# Fitting a minibinder to a bacterial monooxygenase

How does a small helical protein grip a surface where greasy side chains lie right beside charged ones? It has to cover the hydrophobic groups without stranding charges or backbone polar groups away from water. That was the problem posed by our target, a bacterial antibiotic biosynthesis monooxygenase.

Target sequence: MIYGVVSVRVKAGKLREFLELFKSNAITVRQEKGCIQYIPVVDIDVSLPIQALDKNVVTILETWESLAALRDHFATPHMAAYFKKEKDLIEGVSLKMLQEA

Starting binder, 83 residues: SKEEHLAVIDRLLEQVGEQKKLSSVDKLQAVQLLYRAKKEVEENNVTPEAVEDSLEFADENKDALESEVYDDFVDLMEELRNQ

A model of the two together, with the target as the first chain:
Amino acid sequence: MIYGVVSVRVKAGKLREFLELFKSNAITVRQEKGCIQYIPVVDIDVSLPIQALDKNVVTILETWESLAALRDHFATPHMAAYFKKEKDLIEGVSLKMLQEA
Amino acid sequence: SKEEHLAVIDRLLEQVGEQKKLSSVDKLQAVQLLYRAKKEVEENNVTPEAVEDSLEFADENKDALESEVYDDFVDLMEELRNQ
């Protein structure tokens, strides 16, 4: 199991457009062999005193069966098309690929 | 050879992560392009689209890439094109 936490900083005013693009592509991504989870999430205020909130960050929660599945994901034509479109909507990205401890 | 091209791709994947003038968004694009090339080389089926997209990326980011990284990236893609 490979777990991904991807933080996407979206350009001001582009959040709706980004989510539409992401969700459209995510339908195809979830059909990929070895994709277990692929979901965009946003911060929610649950009133914890140390909670950080950022309205312009979309977090992508990913789960892949194997490293091979993750590599295949990056190589698909639909991801190539997605990354070209995404560039105009975002200003930063941070990727963490994780395994159970 | 196939093994040599795969080794260059793996080296470029590491070097792209170290490019200080390349934005995180452009680093992600570079990683995607290199993984696509890696898979196509492994399958002996390099497509014109993978090469053309990679050469376009290199041209757009020439000033942000160290000259050695730029040259290795372009040289790889030109070699793949000519196969």

All structures here were computed, and every verdict on binding came from a prediction, not a measurement. Among the residues we will meet, those numbered below 70 belong to the binder and those above 70 to the target.

## K39W and E60W

Our first candidate, K39W in the binder's second helix with E60W in its third, was predicted to bind much more weakly than the start. Lys39 had formed a salt bridge with the target's Asp72, whereas tryptophan kept only the packing against Ala75. Trp60 found no lasting partner. The lost charge pair may have contributed.

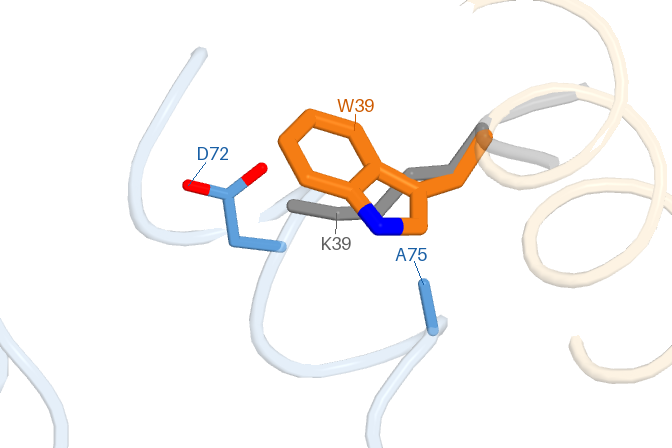
K39W beside target Asp72 and Ala75, with the old side chain gray, the new one orange and target residues blue. These views use one predicted model apiece and draw its polar contacts as dashes; the text counts only contacts that most of the models share.

## V25R and Q32L

V25R with Q32L, both in the second helix, was predicted to weaken binding. Val25 had nestled against the target's Lys87, Ile90, Glu91 and Gly92. Arginine hydrogen-bonded to the Phe83 backbone but brought its positive charge near Lys87. Leu32 could not keep glutamine's hydrogen bond to the Phe74 backbone, and the binder's Ser24 lost its own to Val93.

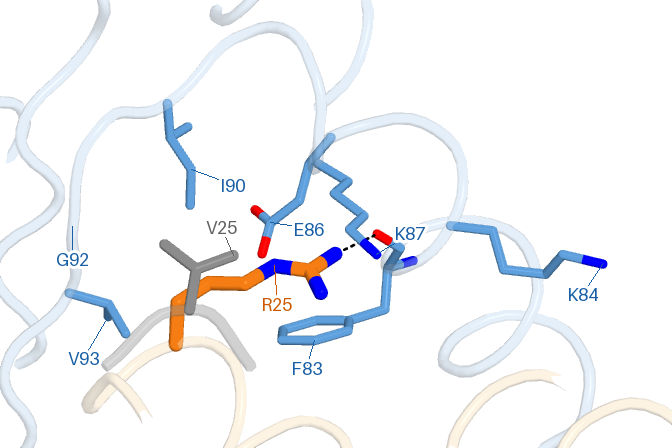
V25R among target Phe83, Lys87, Ile90 and Val93.

## V25Y and Q32H

With V25Y and Q32H, predicted binding was weaker. His32 preserved the hydrogen bond to the target's Phe74, and Tyr25 added one to the Phe83 backbone. Yet Ser24 again lost its bond to Val93, suggesting that bulk at position 25 disturbed the neighboring fit.

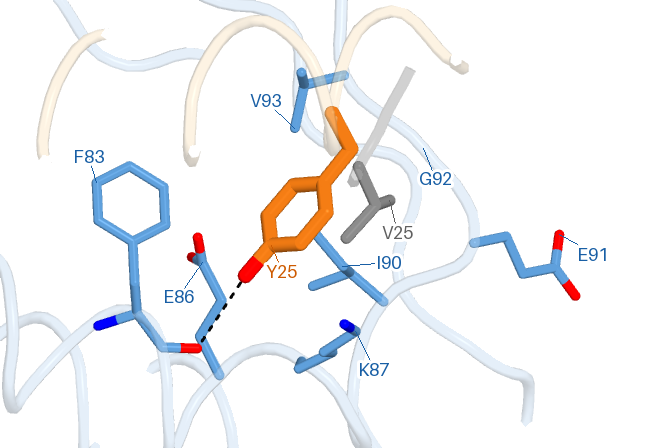
V25Y with target Phe83, Glu86, Lys87, Ile90 and Val93.

## D26W and V69F

D26W with V69F was predicted to strengthen binding. Asp26 had formed a salt bridge with the target's Lys87; tryptophan instead lay against that lysine and Phe83, which the binder's Val25 and Gln29 now also touched. Position 69, in the fourth helix, made no lasting target contact before or after, so the new packing was a plausible explanation, though neither mutation was tested alone. Both were carried forward in the running best.

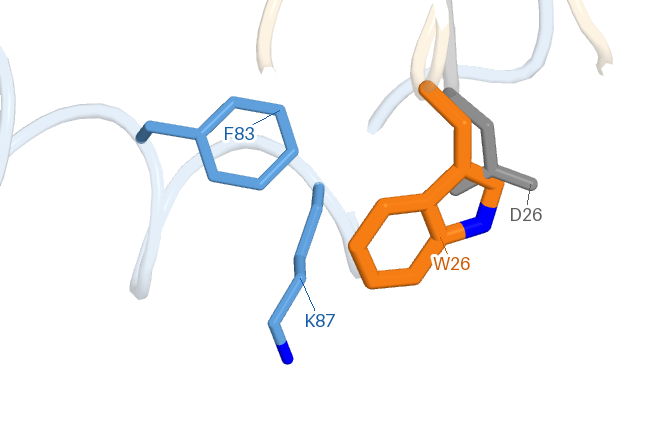
D26W beside target Phe83 and Lys87.

## Y35F and K39I

The candidate carrying Y35F and K39I was expected to be a much weaker binder than the new running best. Phe35 still met the target's Arg71 and Phe74 without tyrosine's hydroxyl. Ile39 kept Ala75 but gave up the Asp72 salt bridge, and binder residues 25, 26 and 29 all left Phe83. Either loss could have mattered.

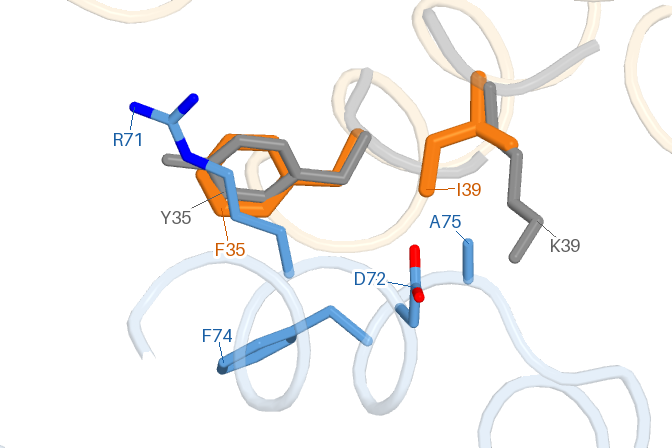
Y35F and K39I with target Arg71, Asp72, Phe74 and Ala75.

## R36L and D53E

For R36L with D53E, the predicted effect was negative. Leu36 only grazed the target's Ala75, where arginine had rested. In the third helix, Asp53 had formed a salt bridge with the target's Lys84; the longer glutamate touched that lysine without pairing its charge.

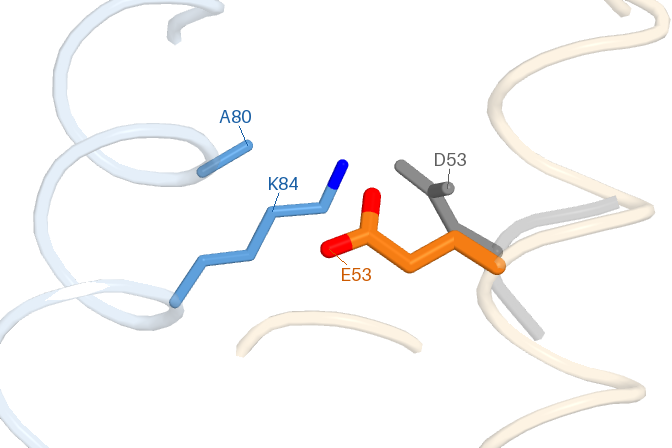
D53E near target Ala80 and Lys84.

## V25R and D53Q

V25R with D53Q was predicted to weaken binding greatly. Arg25 gained a salt bridge with the target's Glu86 but abandoned Glu91 and Gly92, while Trp26 came away from Phe83 and Lys87. Neutral Gln53 lost the Lys84 bridge. The new charge pair apparently could not repay these losses.

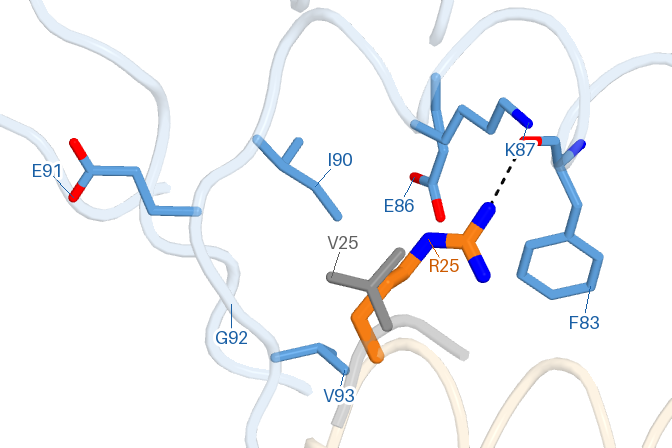
V25R among target Phe83, Glu86, Lys87 and Ile90.

## Y35H and D53G

Predicted binding was much weaker with Y35H and D53G. The smaller His35 ring kept the target's Phe74 but no longer reached Arg71. Glycine left nothing to pair with Lys84, and its flexibility may also have loosened the third helix.

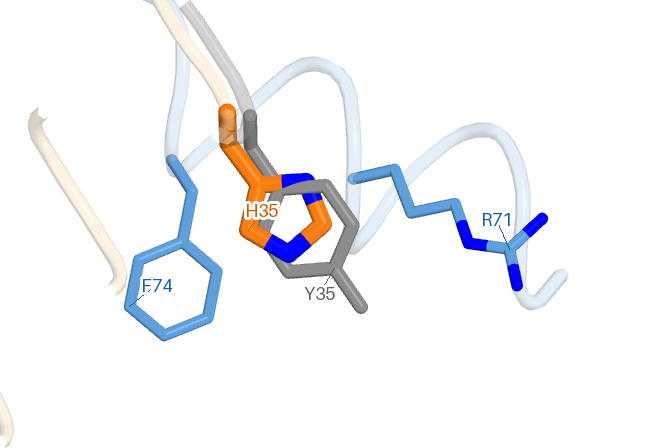
Y35H beside target Arg71 and Phe74.

## R36K and D53N

R36K with D53N had a strongly negative predicted effect. Lys36 rested on the target's Ala75 as arginine had, but Asn53 merely brushed Lys84. Asparagine is about the size of aspartate, which pointed toward the missing charge, although Val25 and Trp26 also slipped off Phe83.

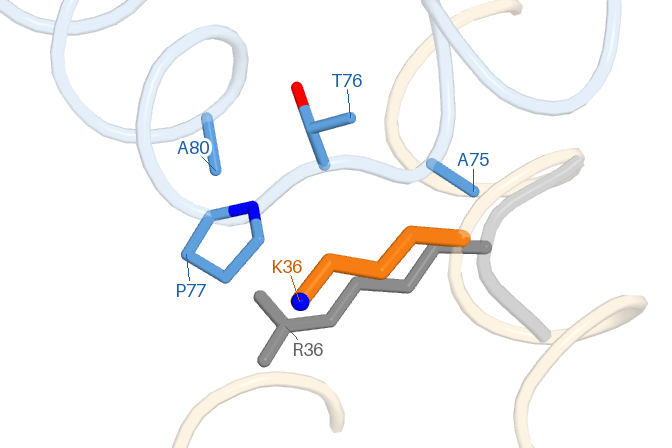
R36K with target Ala75, Thr76, Pro77 and Ala80.

## V25A and Q29M

The V25A and Q29M candidate was predicted to bind more weakly. Of the target patch that valine had covered, alanine reached only Ile90. Met29 gave up glutamine's contact with Phe83 and just skimmed Lys84 and Lys87. Both mutations seemed to thin the packing.

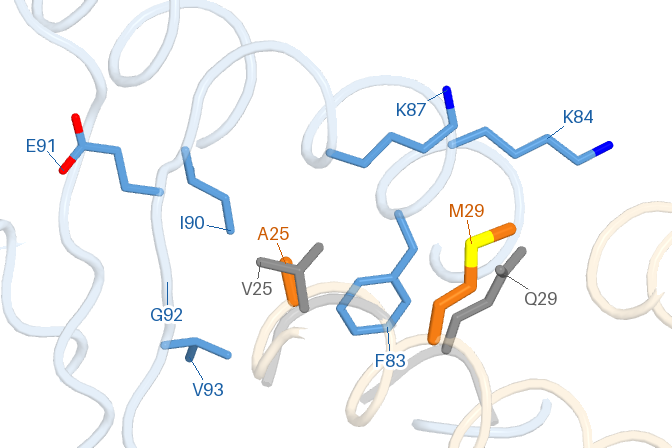
V25A and Q29M with target Phe83, Lys84, Lys87 and Ile90.

## L28V and Y35H

L28V with Y35H was expected to give a much weaker binder. Leu28 had reached Val93 and Leu95 on the target's strand; the shorter valine lost Leu95 and touched Phe83. His35 retained both Arg71 and Phe74 this time. Reduced reach, or valine's poorer fit to a helix, may have contributed.

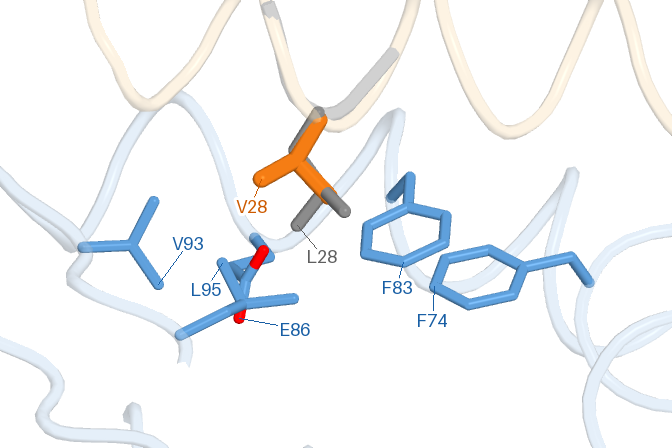
L28V near target Phe83, Val93 and Leu95.

## V25Y and D53E

Combining V25Y and D53E made predicted binding much weaker. Here Glu53 did keep the salt bridge with the target's Lys84. Tyr25 hydrogen-bonded to the Phe83 backbone but lost Ile90, Glu91 and Gly92, suggesting again that a large side chain suited this corner poorly.

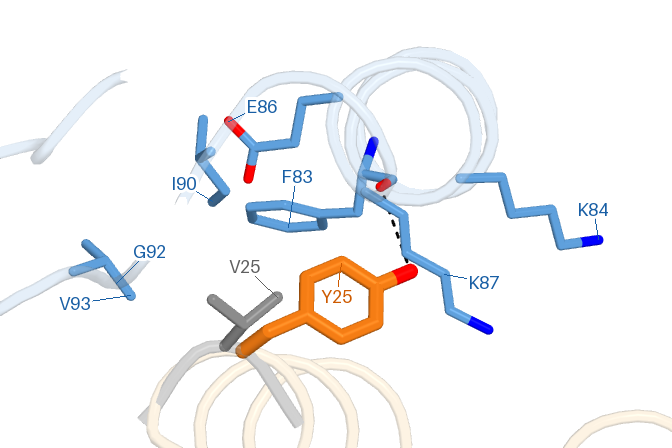
V25Y among target Phe83, Lys87, Ile90 and Gly92.

## V25I and L28F

V25I with L28F was predicted to weaken binding. Ile25 retained valine's partners except Lys87. Phe28 kept the target's Val93 and Leu95 and added Phe74, which the binder's Gln32 then stopped touching. These modest exchanges did not clearly explain the result.

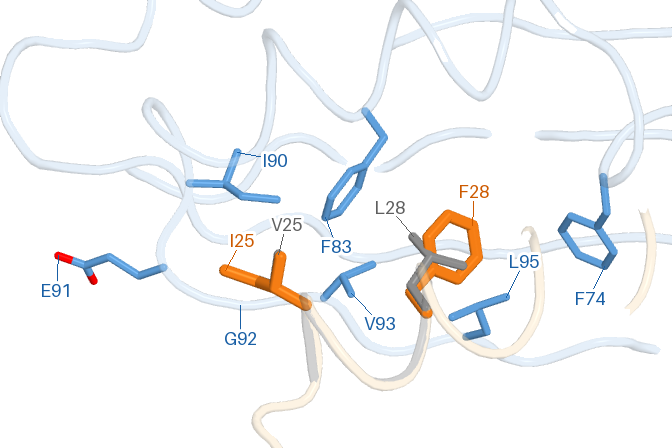
V25I and L28F with target Phe74, Phe83, Ile90, Val93 and Leu95.

## L28K and D53Q

The predicted effect of L28K with D53Q was negative. Lys28 formed a salt bridge with the target's Glu86 but let go of Leu95, and Gln53 forfeited the bridge to Lys84. Pairing with Glu86 again appeared insufficient compensation.

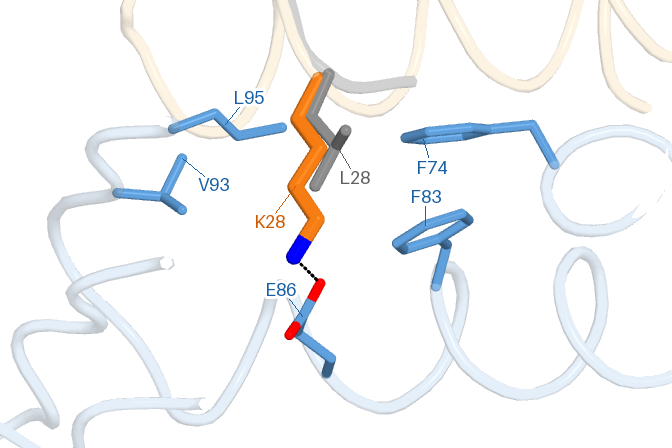
L28K beside target Phe83, Glu86, Val93 and Leu95.

## S24A and L28M

With S24A and L28M, the candidate was predicted to bind far more weakly. Alanine still touched the target's Val93 but lacked the hydroxyl that had bonded to its backbone. Met28 kept Leu95 while trading Val93 for Phe74. Together, they probably loosened the hold on the strand.

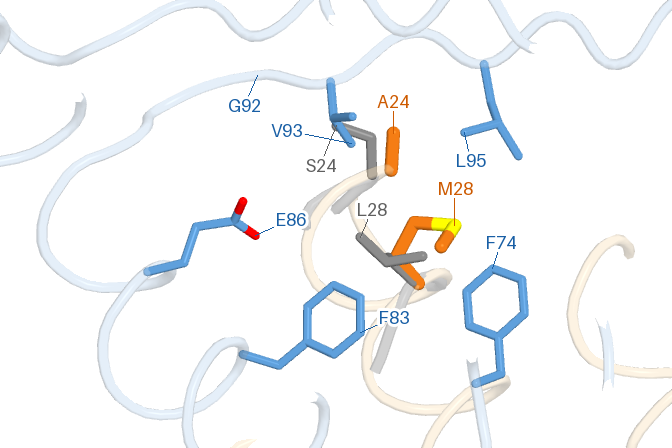
S24A and L28M with target Phe74, Gly92, Val93 and Leu95.

## Q29Y and R36W

With Q29Y and R36W, the candidate was predicted to bind more tightly. Tyr29 kept the target's Phe83 and added Ala80. Trp36 spread beyond arginine's partner, Ala75, onto Pro77 and Ala80. Alanine and proline offer low, nonpolar surfaces that broad rings can cover, which may explain the gain. Both mutations joined the running best.

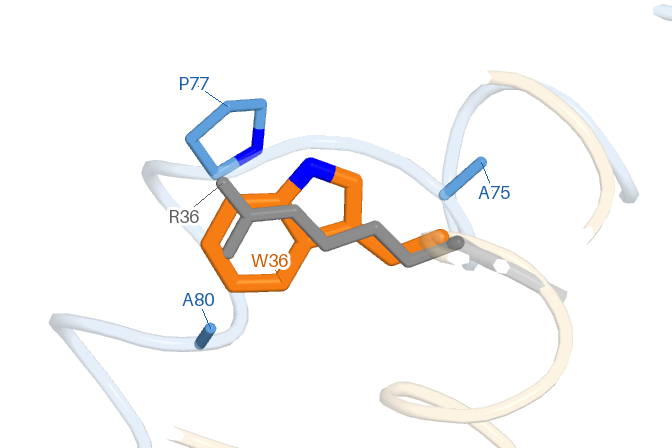
R36W beside target Ala75, Pro77 and Ala80.

## Q32Y and Y35M

Predicted binding was stronger with Q32Y and Y35M. In the running best, Gln32 had touched only the target's Phe74; tyrosine also reached Met79, Ala80 and Phe83. Flexible Met35 preserved the old ring's contacts with Arg71, Phe74 and Ala75. Fuller coverage of the hydrophobic patch was a likely reason, though the mutations were not separated. Both were carried forward.

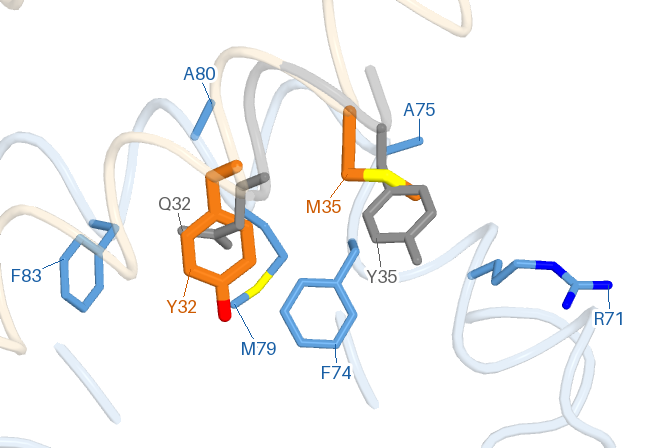
Q32Y and Y35M with target Arg71, Phe74, Ala75, Met79, Ala80 and Phe83.

## Y32L and W36G

Y32L with W36G left predicted binding about the same. Leu32 held the target's Phe74, Met79 and Phe83 but lost Ala80, while Gly36 surrendered Pro77 and Ala80. The contacts did not explain this tolerance, which cautioned against calling either ring essential. The running best stayed in place.

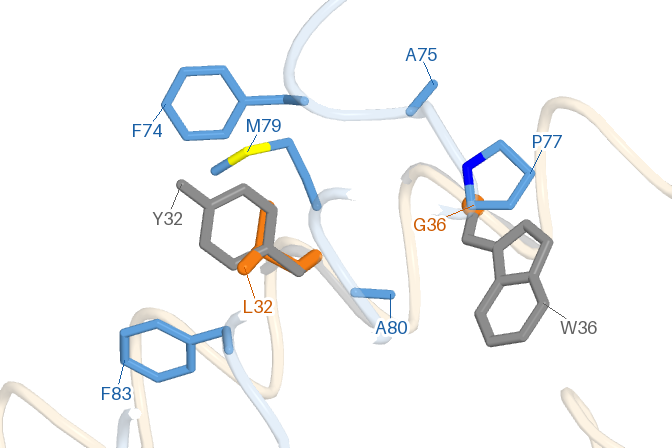
Y32L and W36G with target Phe74, Pro77, Met79, Ala80 and Phe83.

## W36I and D53S

W36I with D53S was predicted to weaken binding sharply. Ile36 shifted from the target's Pro77 and Ala80 to Ala75 and Thr76, and Ser53 lost Lys84 altogether. Since the previous candidate had tolerated losing Trp36, the broken salt bridge seemed the likelier cause.

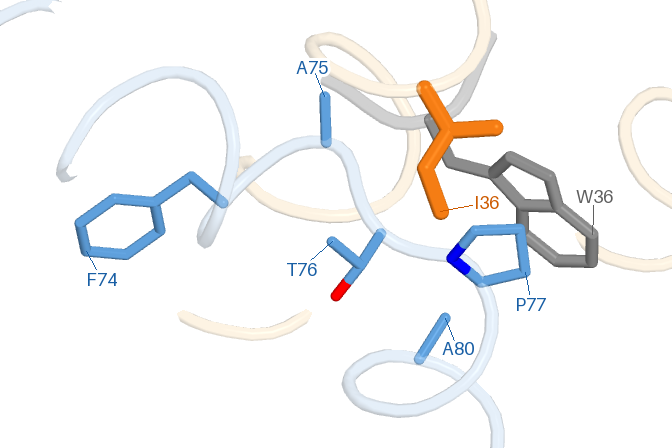
W36I near target Ala75, Thr76, Pro77 and Ala80.

## The resulting design

The overall best was the seventeenth candidate, carrying D26W, Q29Y, Q32Y, Y35M, R36W and V69F. It was predicted to bind much more tightly than the start, and its interface was modelled with confidence.

Final sequence: SKEEHLAVIDRLLEQVGEQKKLSSVWKLYAVYLLMWAKKEVEENNVTPEAVEDSLEFADENKDALESEFYDDFVDLMEELRNQ

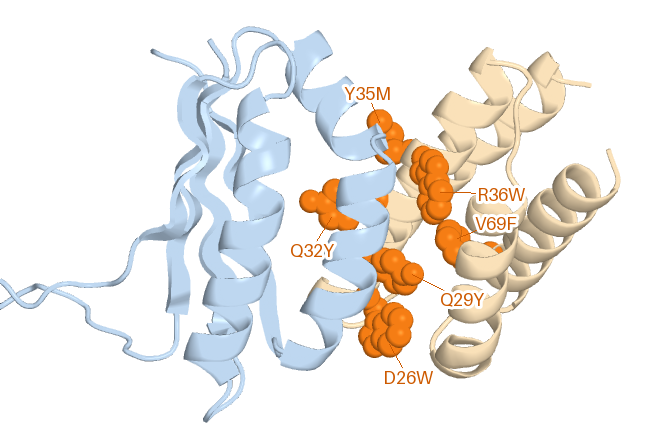
The final complex, with the target pale blue, the binder pale orange and side chains that differ from the start as orange spheres.

So what did this target want? Near its strand, the predictions favored a binder with serine at 24 to hydrogen-bond to the Val93 backbone, compact valine at 25, and leucine at 28 to span Val93 and Leu95. Along its helical surface, they favored broad hydrophobic coverage: tryptophan at 26 on Lys87, tyrosines at 29 and 32 around Phe83, methionine at 35 on Arg71 and Phe74, and tryptophan at 36 on Pro77. Leucine at 32 with glycine at 36 did about as well.

At the edge, they favored aspartate at 53, facing the target's Lys84; every candidate that replaced it fell behind, even with glutamate. They also favored keeping the binder's Lys39, although its Asp72 salt bridge was absent from the final model.

Because mutations always came in pairs, these preferences remain inferences. With that caution, the predictions argued against resizing Val25, replacing Leu28 or Lys39, removing the Ser24 hydroxyl or neutralizing Asp53, and favored adding hydrophobic packing while those positions stayed intact.